Designing a small binder for a PSP1 C-terminal domain-containing protein

A surface that mixes charged and greasy side chains poses an awkward chemical problem. Covering its nonpolar parts releases ordered water, but covering a charge strips away water that has to be replaced by a suitable partner. The site considered here is such a mixture, spread over helix, strand and loop. It belongs to a PSP1 C-terminal domain-containing protein from Planctomycetaceae, and the binder is a helical miniprotein of 83 residues.

The target sequence, which may be one domain of the protein, is: MAERLLIRYGVMGEVARFAATDVACETGAAVVVRSSRGEELGMVVGRETNGEAAIDGSPKVLRSATDDDRHRQSELRTECETDFPKWQDRIREWQVDLELIDLEKTLDGEKLVLYVLNDRGPETTKLALRAAAAGFGVIEVQPVGREGLIHAATGGGGCGSCGHKK

The starting binder is: MEGYTTPEQYRALRHLTFGQKMSLINALDRWAEENGVDVDSEEFRDYARRFHKAHGLTDAEAEAFTQTAQRILRFFRAARAAQ

Co-folded model of the target and the binder:
Amino acid sequence: MAERLLIRYGVMGEVARFAATDVACETGAAVVVRSSRGEELGMVVGRETNGEAAIDGSPKVLRSATDDDRHRQSELRTECETDFPKWQDRIREWQVDLELIDLEKTLDGEKLVLYVLNDRGPETTKLALRAAAAGFGVIEVQPVGREGLIHAATGGGGCGSCGHKK
Amino acid sequence: MEGYTTPEQYRALRHLTFGQKMSLINALDRWAEENGVDVDSEEFRDYARRFHKAHGLTDAEAEAFTQTAQRILRFFRAARAAQ
Repeated sequence: MAERLLIRYGVMGEVARFAATDVACETGAAVVVRSSRGEELGMVVGRETNGEAAIDGSPKVLRSATDDDRHRQSELRTECETDFPKWQDRIREWQVDLELIDLEKTLDGEKLVLYVLNDRGPETTKLALRAAAAGFGVIEVQPVGREGLIHAATGGGGCGSCGHKK
Repeated sequence: MEGYTTPEQYRALRHLTFGQKMSLINALDRWAEENGVDVDSEEFRDYARRFHKAHGLTDAEAEAFTQTAQRILRFFRAARAAQ
């Protein structure tokens, strides 16, 4: 029987489904997951046992969080706190019309996420391009609105080969 | 532009979740619209500081979050006007 956990992760509190075939965790437990962004610390907030098989490469629970994982997360949060005003300065200097509200790094350190108030693609693209030109590695610019994250599409399938119908 | 969140203000508000912050901001937006108050006005700032303190923020937190709320509401209102 396939089991999926509902896990809250990220500084914006996003909840998603993660496969948990080899990891048994109670509601409230801290876990490390493989999300679409990388490795992240999260908290189990529910579970489903509907039996549909997960596709290889799908989001999954990697392990229960260790003390080292929690310590690493704390270090990354401190680093982001230090970097917040530096990113505000860069956004202003680059003349990007976005308001930075928070940032975080994935637990593996490979991706930086900048959370901004803006559902306008040109400014988010401008920020990503300026950051890439400045050498900041893998950057994700994530728009945020009144109800949380702003996603370009809500369908999980992502089959966008026909733009006018469907 | 003055009024950017300082590092100290950012740290002071990290105990609030994004949802908590937005709940307070949306309540202020509604109040301002219902009362015809400009979100950039001193009347708005005075109300917002009292409102935040009534919701448990310290004086320093209320001042910081009022500045943050004004920036966020300016942004949302500008975005609506551009639609």

All structures here are computer models, and every effect on binding is predicted from them rather than measured. Each design is compared with the template, meaning the best design up to that point. The starting binder is the first template, and it has no reliably modelled position on the target. Mutations always refer to the binder.

Could R14K/Q83S weaken the predicted interaction with the target? That is unlikely, as it should strengthen it. The starting binder offers no dependable contacts for comparison. In the new model, K14 in the binder's first helix just grazes the target's E81, while S83, at the end of the chain, makes no lasting contact. Lysine is a reasonable neighbor for a glutamate, but so is the arginine it replaces. These sparse contacts do not explain the gain, and neither mutation can be credited alone. Both are carried into the template.

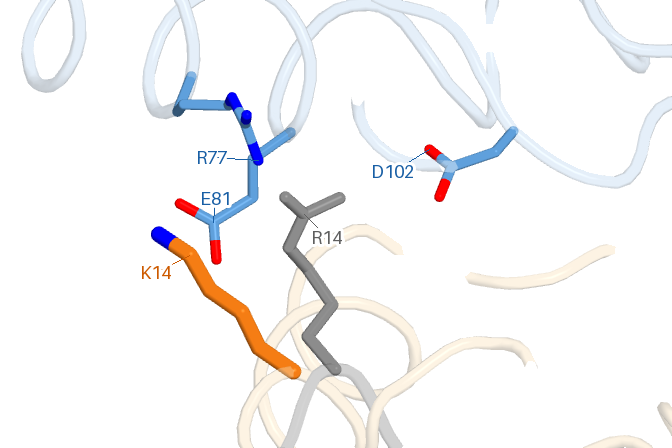
R14K near the target's R77, E81 and D102, with the old side chain in gray, the new one in orange and target residues in blue. Only one of the repeated predictions is pictured each time, with dashes for its possible hydrogen bonds; only those that persist from model to model count as bonds in the text.

What happens to predicted binding if we go with F76L? It improves. In the binder's fourth helix, F76 rests against the target's L117 and R146. L76 keeps the contact with L117, a nonpolar strand residue, but does not reach R146 in this model. Leucine remains hydrophobic while being smaller and more flexible than an aromatic ring, so it may let the helix settle more comfortably against the strand. F76L joins the template.

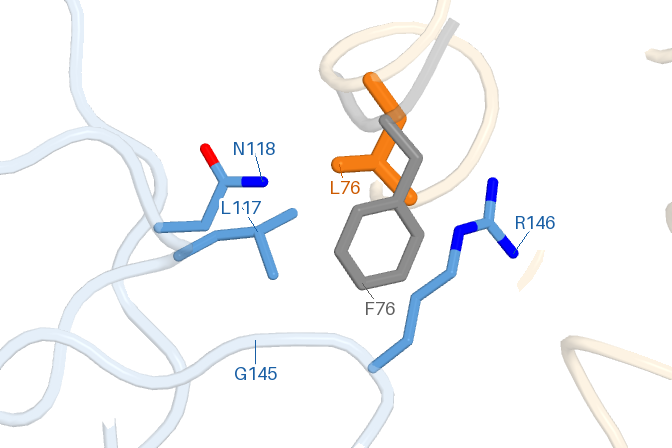
F76L with the target's L117, N118, G145 and R146.

Is E2T a predicted upgrade over the template? No, it is a downgrade. E2 lies in the loop at the start of the binder and only brushes the target's R92, while T2 has no persistent partner. Two contacts nearby also disappear: the hydrogen bond from the binder's Y4 to the target's D89, and the packing of the binder's P7 against the target's E81. Even a loose attraction between glutamate and arginine may help to position this end of the chain. The template keeps E2.

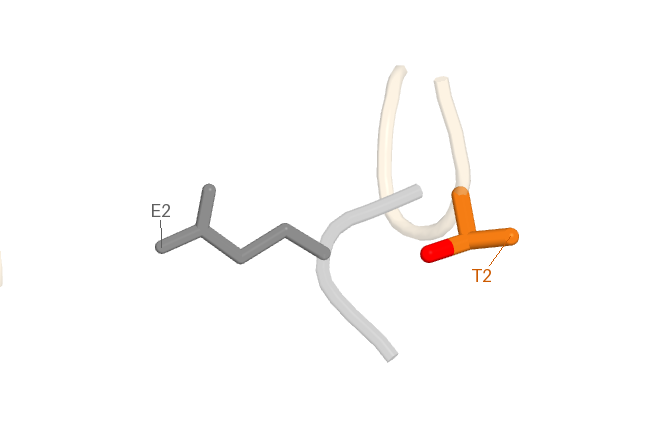
E2T, with the old binder laid onto the new pose and no target residue close enough to be drawn.

Is N26Y expected to be affinity-enhancing or affinity-reducing? It is expected to be strongly reducing. N26, in the binder's second helix, lies against the target's loop residue R146 and forms a hydrogen bond with it. With tyrosine there, the binder can no longer be placed with confidence. An aromatic ring can stack on arginine, but it is probably too bulky for this spot, and its hydroxyl sits much farther from the backbone than the amide of asparagine. N26 stays.

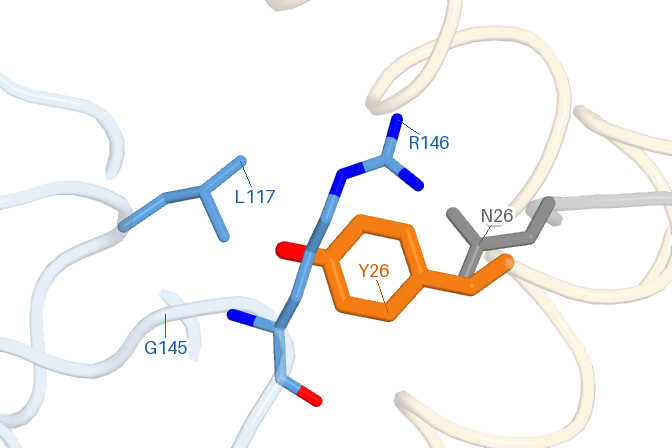
N26Y with the target's L117, G145 and R146.

Would the binder be predicted to bind better or worse after R71Y? Much worse. R71 extends from the fourth helix, lies along the target's strand residue E99 and forms a salt bridge with it. The tyrosine variant has no dependable bound arrangement. It gives up both the positive charge and the flexible reach of arginine, and either loss could leave E99 poorly partnered. The mutation is dropped.

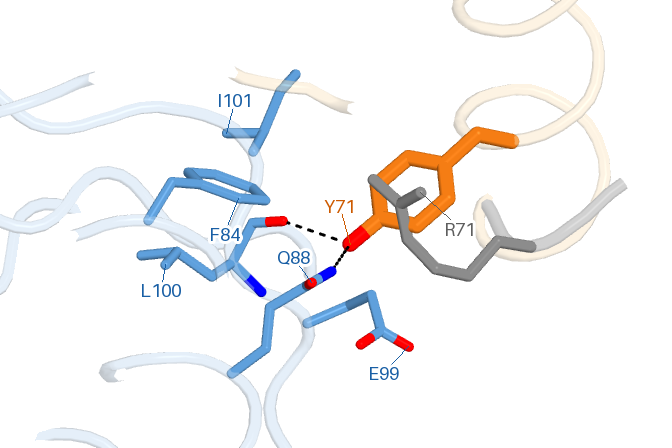
R71Y with the target's F84, Q88, E99, L100 and I101.

Could K14L weaken the modelled interaction? Yes, it likely weakens it a great deal. In the present template, K14 forms a salt bridge with E81 on the target's helix. With leucine, no convincing complex emerges. Leucine suits a helix well but has nothing to offer a carboxylate, which suggests that the positive charge at this position matters. The template is unchanged.

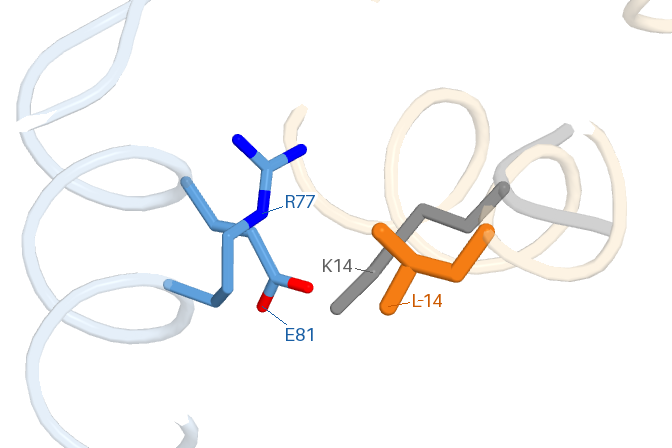
K14L with the target's R77 and E81.

What does Y10F do to predicted binding? Binding gets far weaker. Y10, in the first helix, nestles against the target's E81, F84 and D102, and makes a hydrogen bond to D102. The phenylalanine variant has no trustworthy placement on the target. Because the two side chains differ only by a hydroxyl, that group is the likely key: it lets a ring next to the nonpolar F84 also satisfy an acidic neighbor. Y10 is retained.

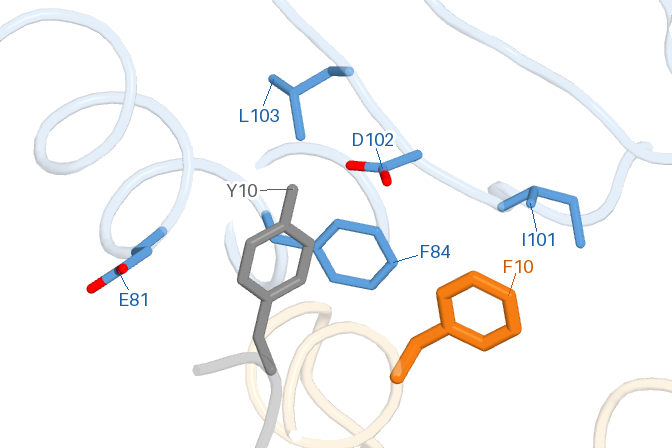
Y10F, with the variant laid onto the earlier design's pose, beside the target's E81, F84, I101, D102 and L103.

Is E2L/R71K an upgrade in predicted binding? No, it is a large downgrade. L2 trades the glutamate's faint contact with the target's R92 for packing and a main-chain hydrogen bond with the target's I101. K71 still forms a salt bridge with E99, though without the arginine's packing against it. The binder sits differently, with its M1 now touching the target's E81, F84 and D102, while its Y4 loses Q88 and D89. The new contacts apparently do not make up for the old ones, but this design cannot divide the blame between the mutations. Neither is kept.

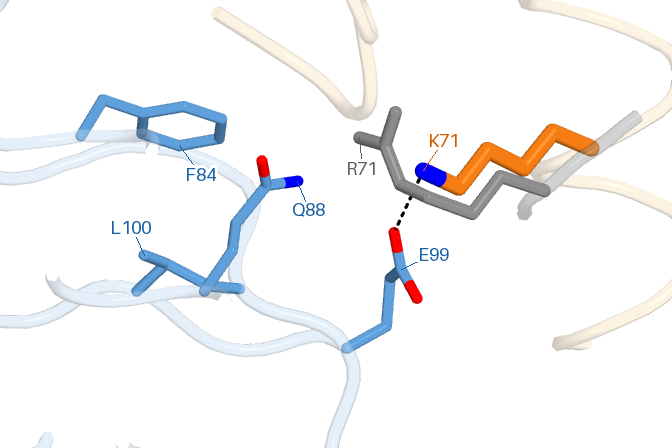
R71K in the E2L/R71K design, with the target's F84, Q88, E99 and L100.

Is R71K on its own expected to enhance or reduce affinity? It is expected to reduce it sharply. The template's R71 both lies against the target's E99 and pairs with its charge, whereas the lysine variant fails to settle into a credible complex. This mutation is therefore damaging even without E2L. Taken with R71Y, it suggests that charge alone is insufficient, and that the site needs the length and the flat, hydrogen-bonding guanidinium group of arginine. R71 remains.

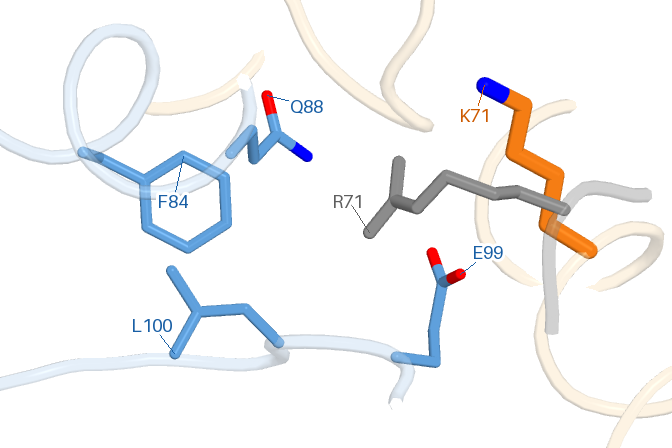
R71K alone, with the target's F84, Q88, E99 and L100.

Should the binder bind better or worse after D29Y? Far worse, according to the prediction. D29 sits about one helical turn from the binder's N26 and forms a salt bridge with the same target residue, R146. Replacing it with tyrosine leaves the binder's position uncertain. As at position 26, a large ring appears to be a poor substitute for a short polar partner of this arginine, and here a complementary charge is lost too. D29 stays in the template.

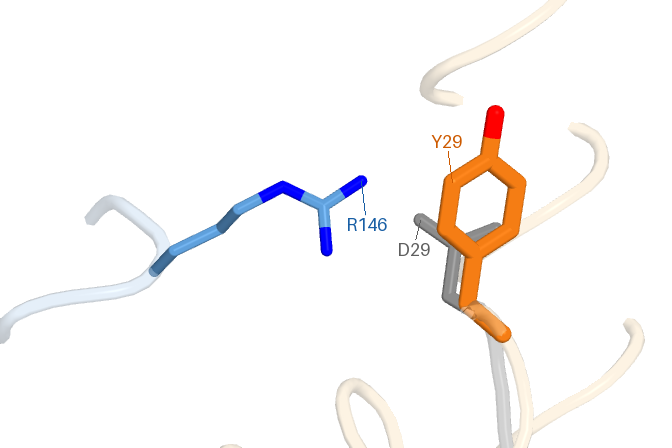
D29Y, with the variant laid onto the earlier design's pose, beside the target's R146.

Could F18L/L76T weaken the predicted interaction? Yes, and probably by a wide margin. F18, in the second helix, fits against the target's M12, I101, V144 and G148. L18 keeps M12 and I101 but exchanges the others for V11, D102 and Y115, with a main-chain hydrogen bond to V11. T76 only skims the target's L117 and N118, where leucine sat firmly against L117. The binder moves, bringing its M22 to the target's V144, its N26 to the backbone of R146 and its E33 into a salt bridge with R146, while its Y4 again leaves Q88 and D89. Both mutations shrink hydrophobic side chains, and threonine adds polarity, so poorer nonpolar packing is a plausible cause, though their effects cannot be separated. Both are discarded.

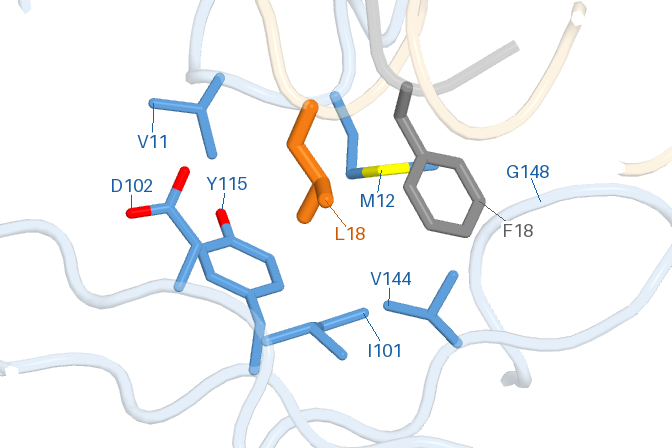
F18L in the F18L/L76T design, with the target's V11, M12, I101, D102, Y115, V144 and G148.

What happens to modelled binding with K14R? It improves. Restoring the original arginine preserves the lysine's salt bridge with the target's E81, although it also brings a positive charge close to the target's R77. Arginine may engage the carboxylate well enough to outweigh that repulsion. Both basic residues thus serve here, whereas leucine does not. The result also cautions against crediting the earlier R14K/Q83S gain to lysine, although the template has acquired F76L since then. R14 is carried forward.

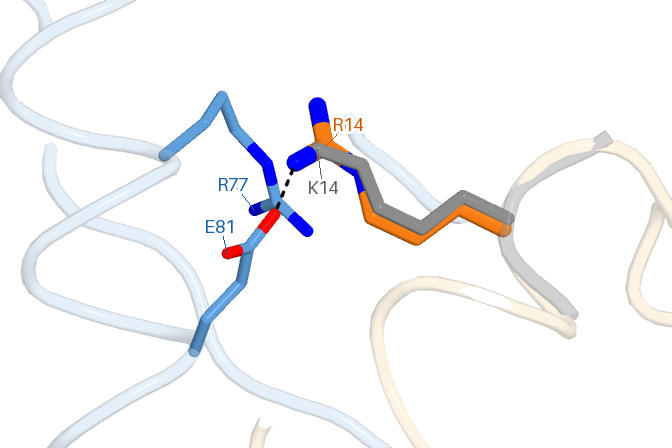
K14R with the target's R77 and E81.

Is E2Q/F75L predicted to be an upgrade over the template? No, it is a steep downgrade. E2 has only its slight contact with the target's R92, but F75, in the fourth helix, spreads across the target's D97, L98, E99, L117 and N118. The double mutant has no reliable docking arrangement. Leucine may be unable to cover the surface that the ring does. However, E2Q removes a charge whose loss already accompanied a setback in E2T, so F75L cannot take all the blame with certainty. Neither mutation is adopted.

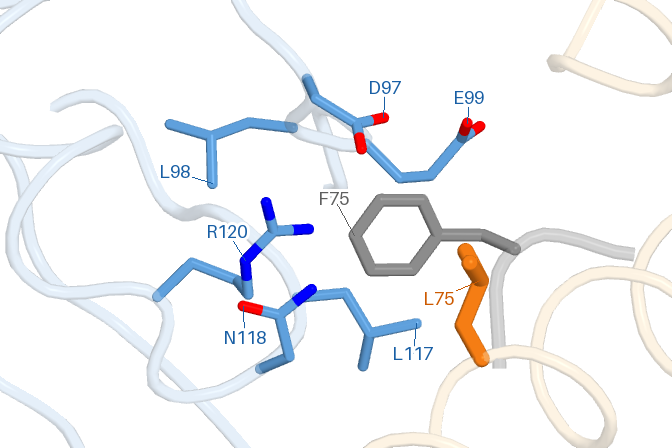
F75L in the E2Q/F75L design, with the target's D97, L98, E99, L117, N118 and R120.

Is F65M expected to raise or lower affinity? It is expected to raise it. Position 65 is in the fourth helix, and neither phenylalanine nor methionine makes sustained contact with the target. What changes is that the binder's R71 gains a hydrogen bond to the backbone of the target's L100. The flexible methionine may adjust packing within the binder and so present this helix more favorably, but that indirect route is an inference. F65M enters the template.

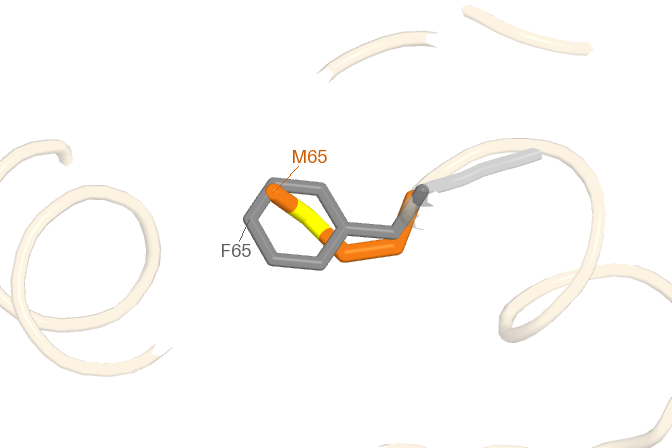
F65M, with no target residue close enough to be drawn.

Would predicted binding be better or worse after P7E? Considerably worse. P7, near the start of the first helix, sits against the target's E81, T82 and P85. E7 keeps T82 and P85 and adds a hydrogen bond to T82, but loses E81. The binder's T6 picks up the target's F84, while its Y4 loses its hold on D89 and R92. A negative charge may be unwelcome so near E81, and the rigid proline may also help to aim the preceding loop. P7 is kept.

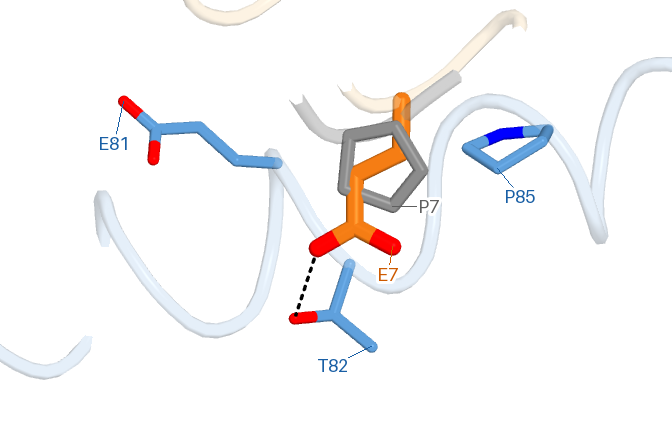
P7E with the target's E81, T82 and P85.

The best design overall carries F65M/F76L/Q83S, with position 14 back to its original arginine. It is predicted to bind far better than the starting binder, and its interface is modelled with confidence.

Its sequence is: MEGYTTPEQYRALRHLTFGQKMSLINALDRWAEENGVDVDSEEFRDYARRFHKAHGLTDAEAEAMTQTAQRILRFLRAARAAS

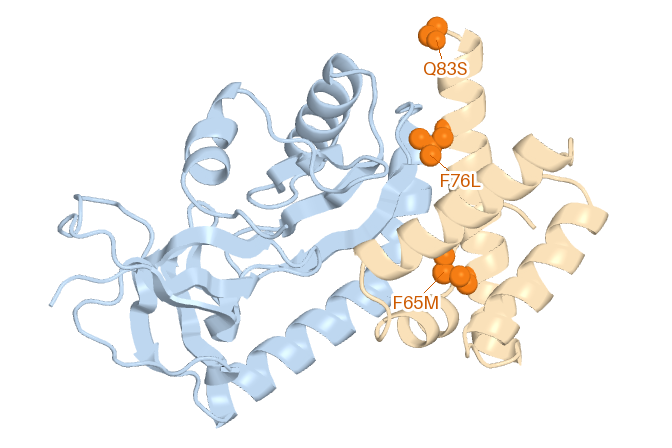
The whole final complex, with the target in pale blue, the binder in pale orange and the side chains that differ from the start as orange spheres.

The predictions favor a binder that gives this target's charges closely matched partners. On the first helix, that means a basic residue at 14, preferably arginine, joining R11 at the target's E81. It also means tyrosine at 10, whose ring meets the target's F84 and whose hydroxyl is placed for hydrogen bonds to D102 and, in the final model, R77. Position 71 calls for arginine to engage the target's E99 and the backbone of L100. The target's R146 is best served by the short polar N26 and the acidic D29.

For nonpolar packing, the models favor leucine at 76, alongside I72, against the target's L117. They also support keeping phenylalanine at 18 and 75, although those positions are changed only in double mutants. Near the start of the chain, they favor E2 and the compact P7, with Y4 bonded to the target's D89. That bond is lost in several designs predicted to be weaker, though Y4 itself is never mutated. Away from the interface, methionine is preferred to phenylalanine at 65.

The changes to avoid, on these predictions, are bulky rings in place of the polar partners of R146 and E99, loss of the charge at 14, and an acid at 7. Even the conservative-looking Y10F and R71K are strongly disfavored, and new contacts appear to be a poor bargain when they come with the loss of established ones.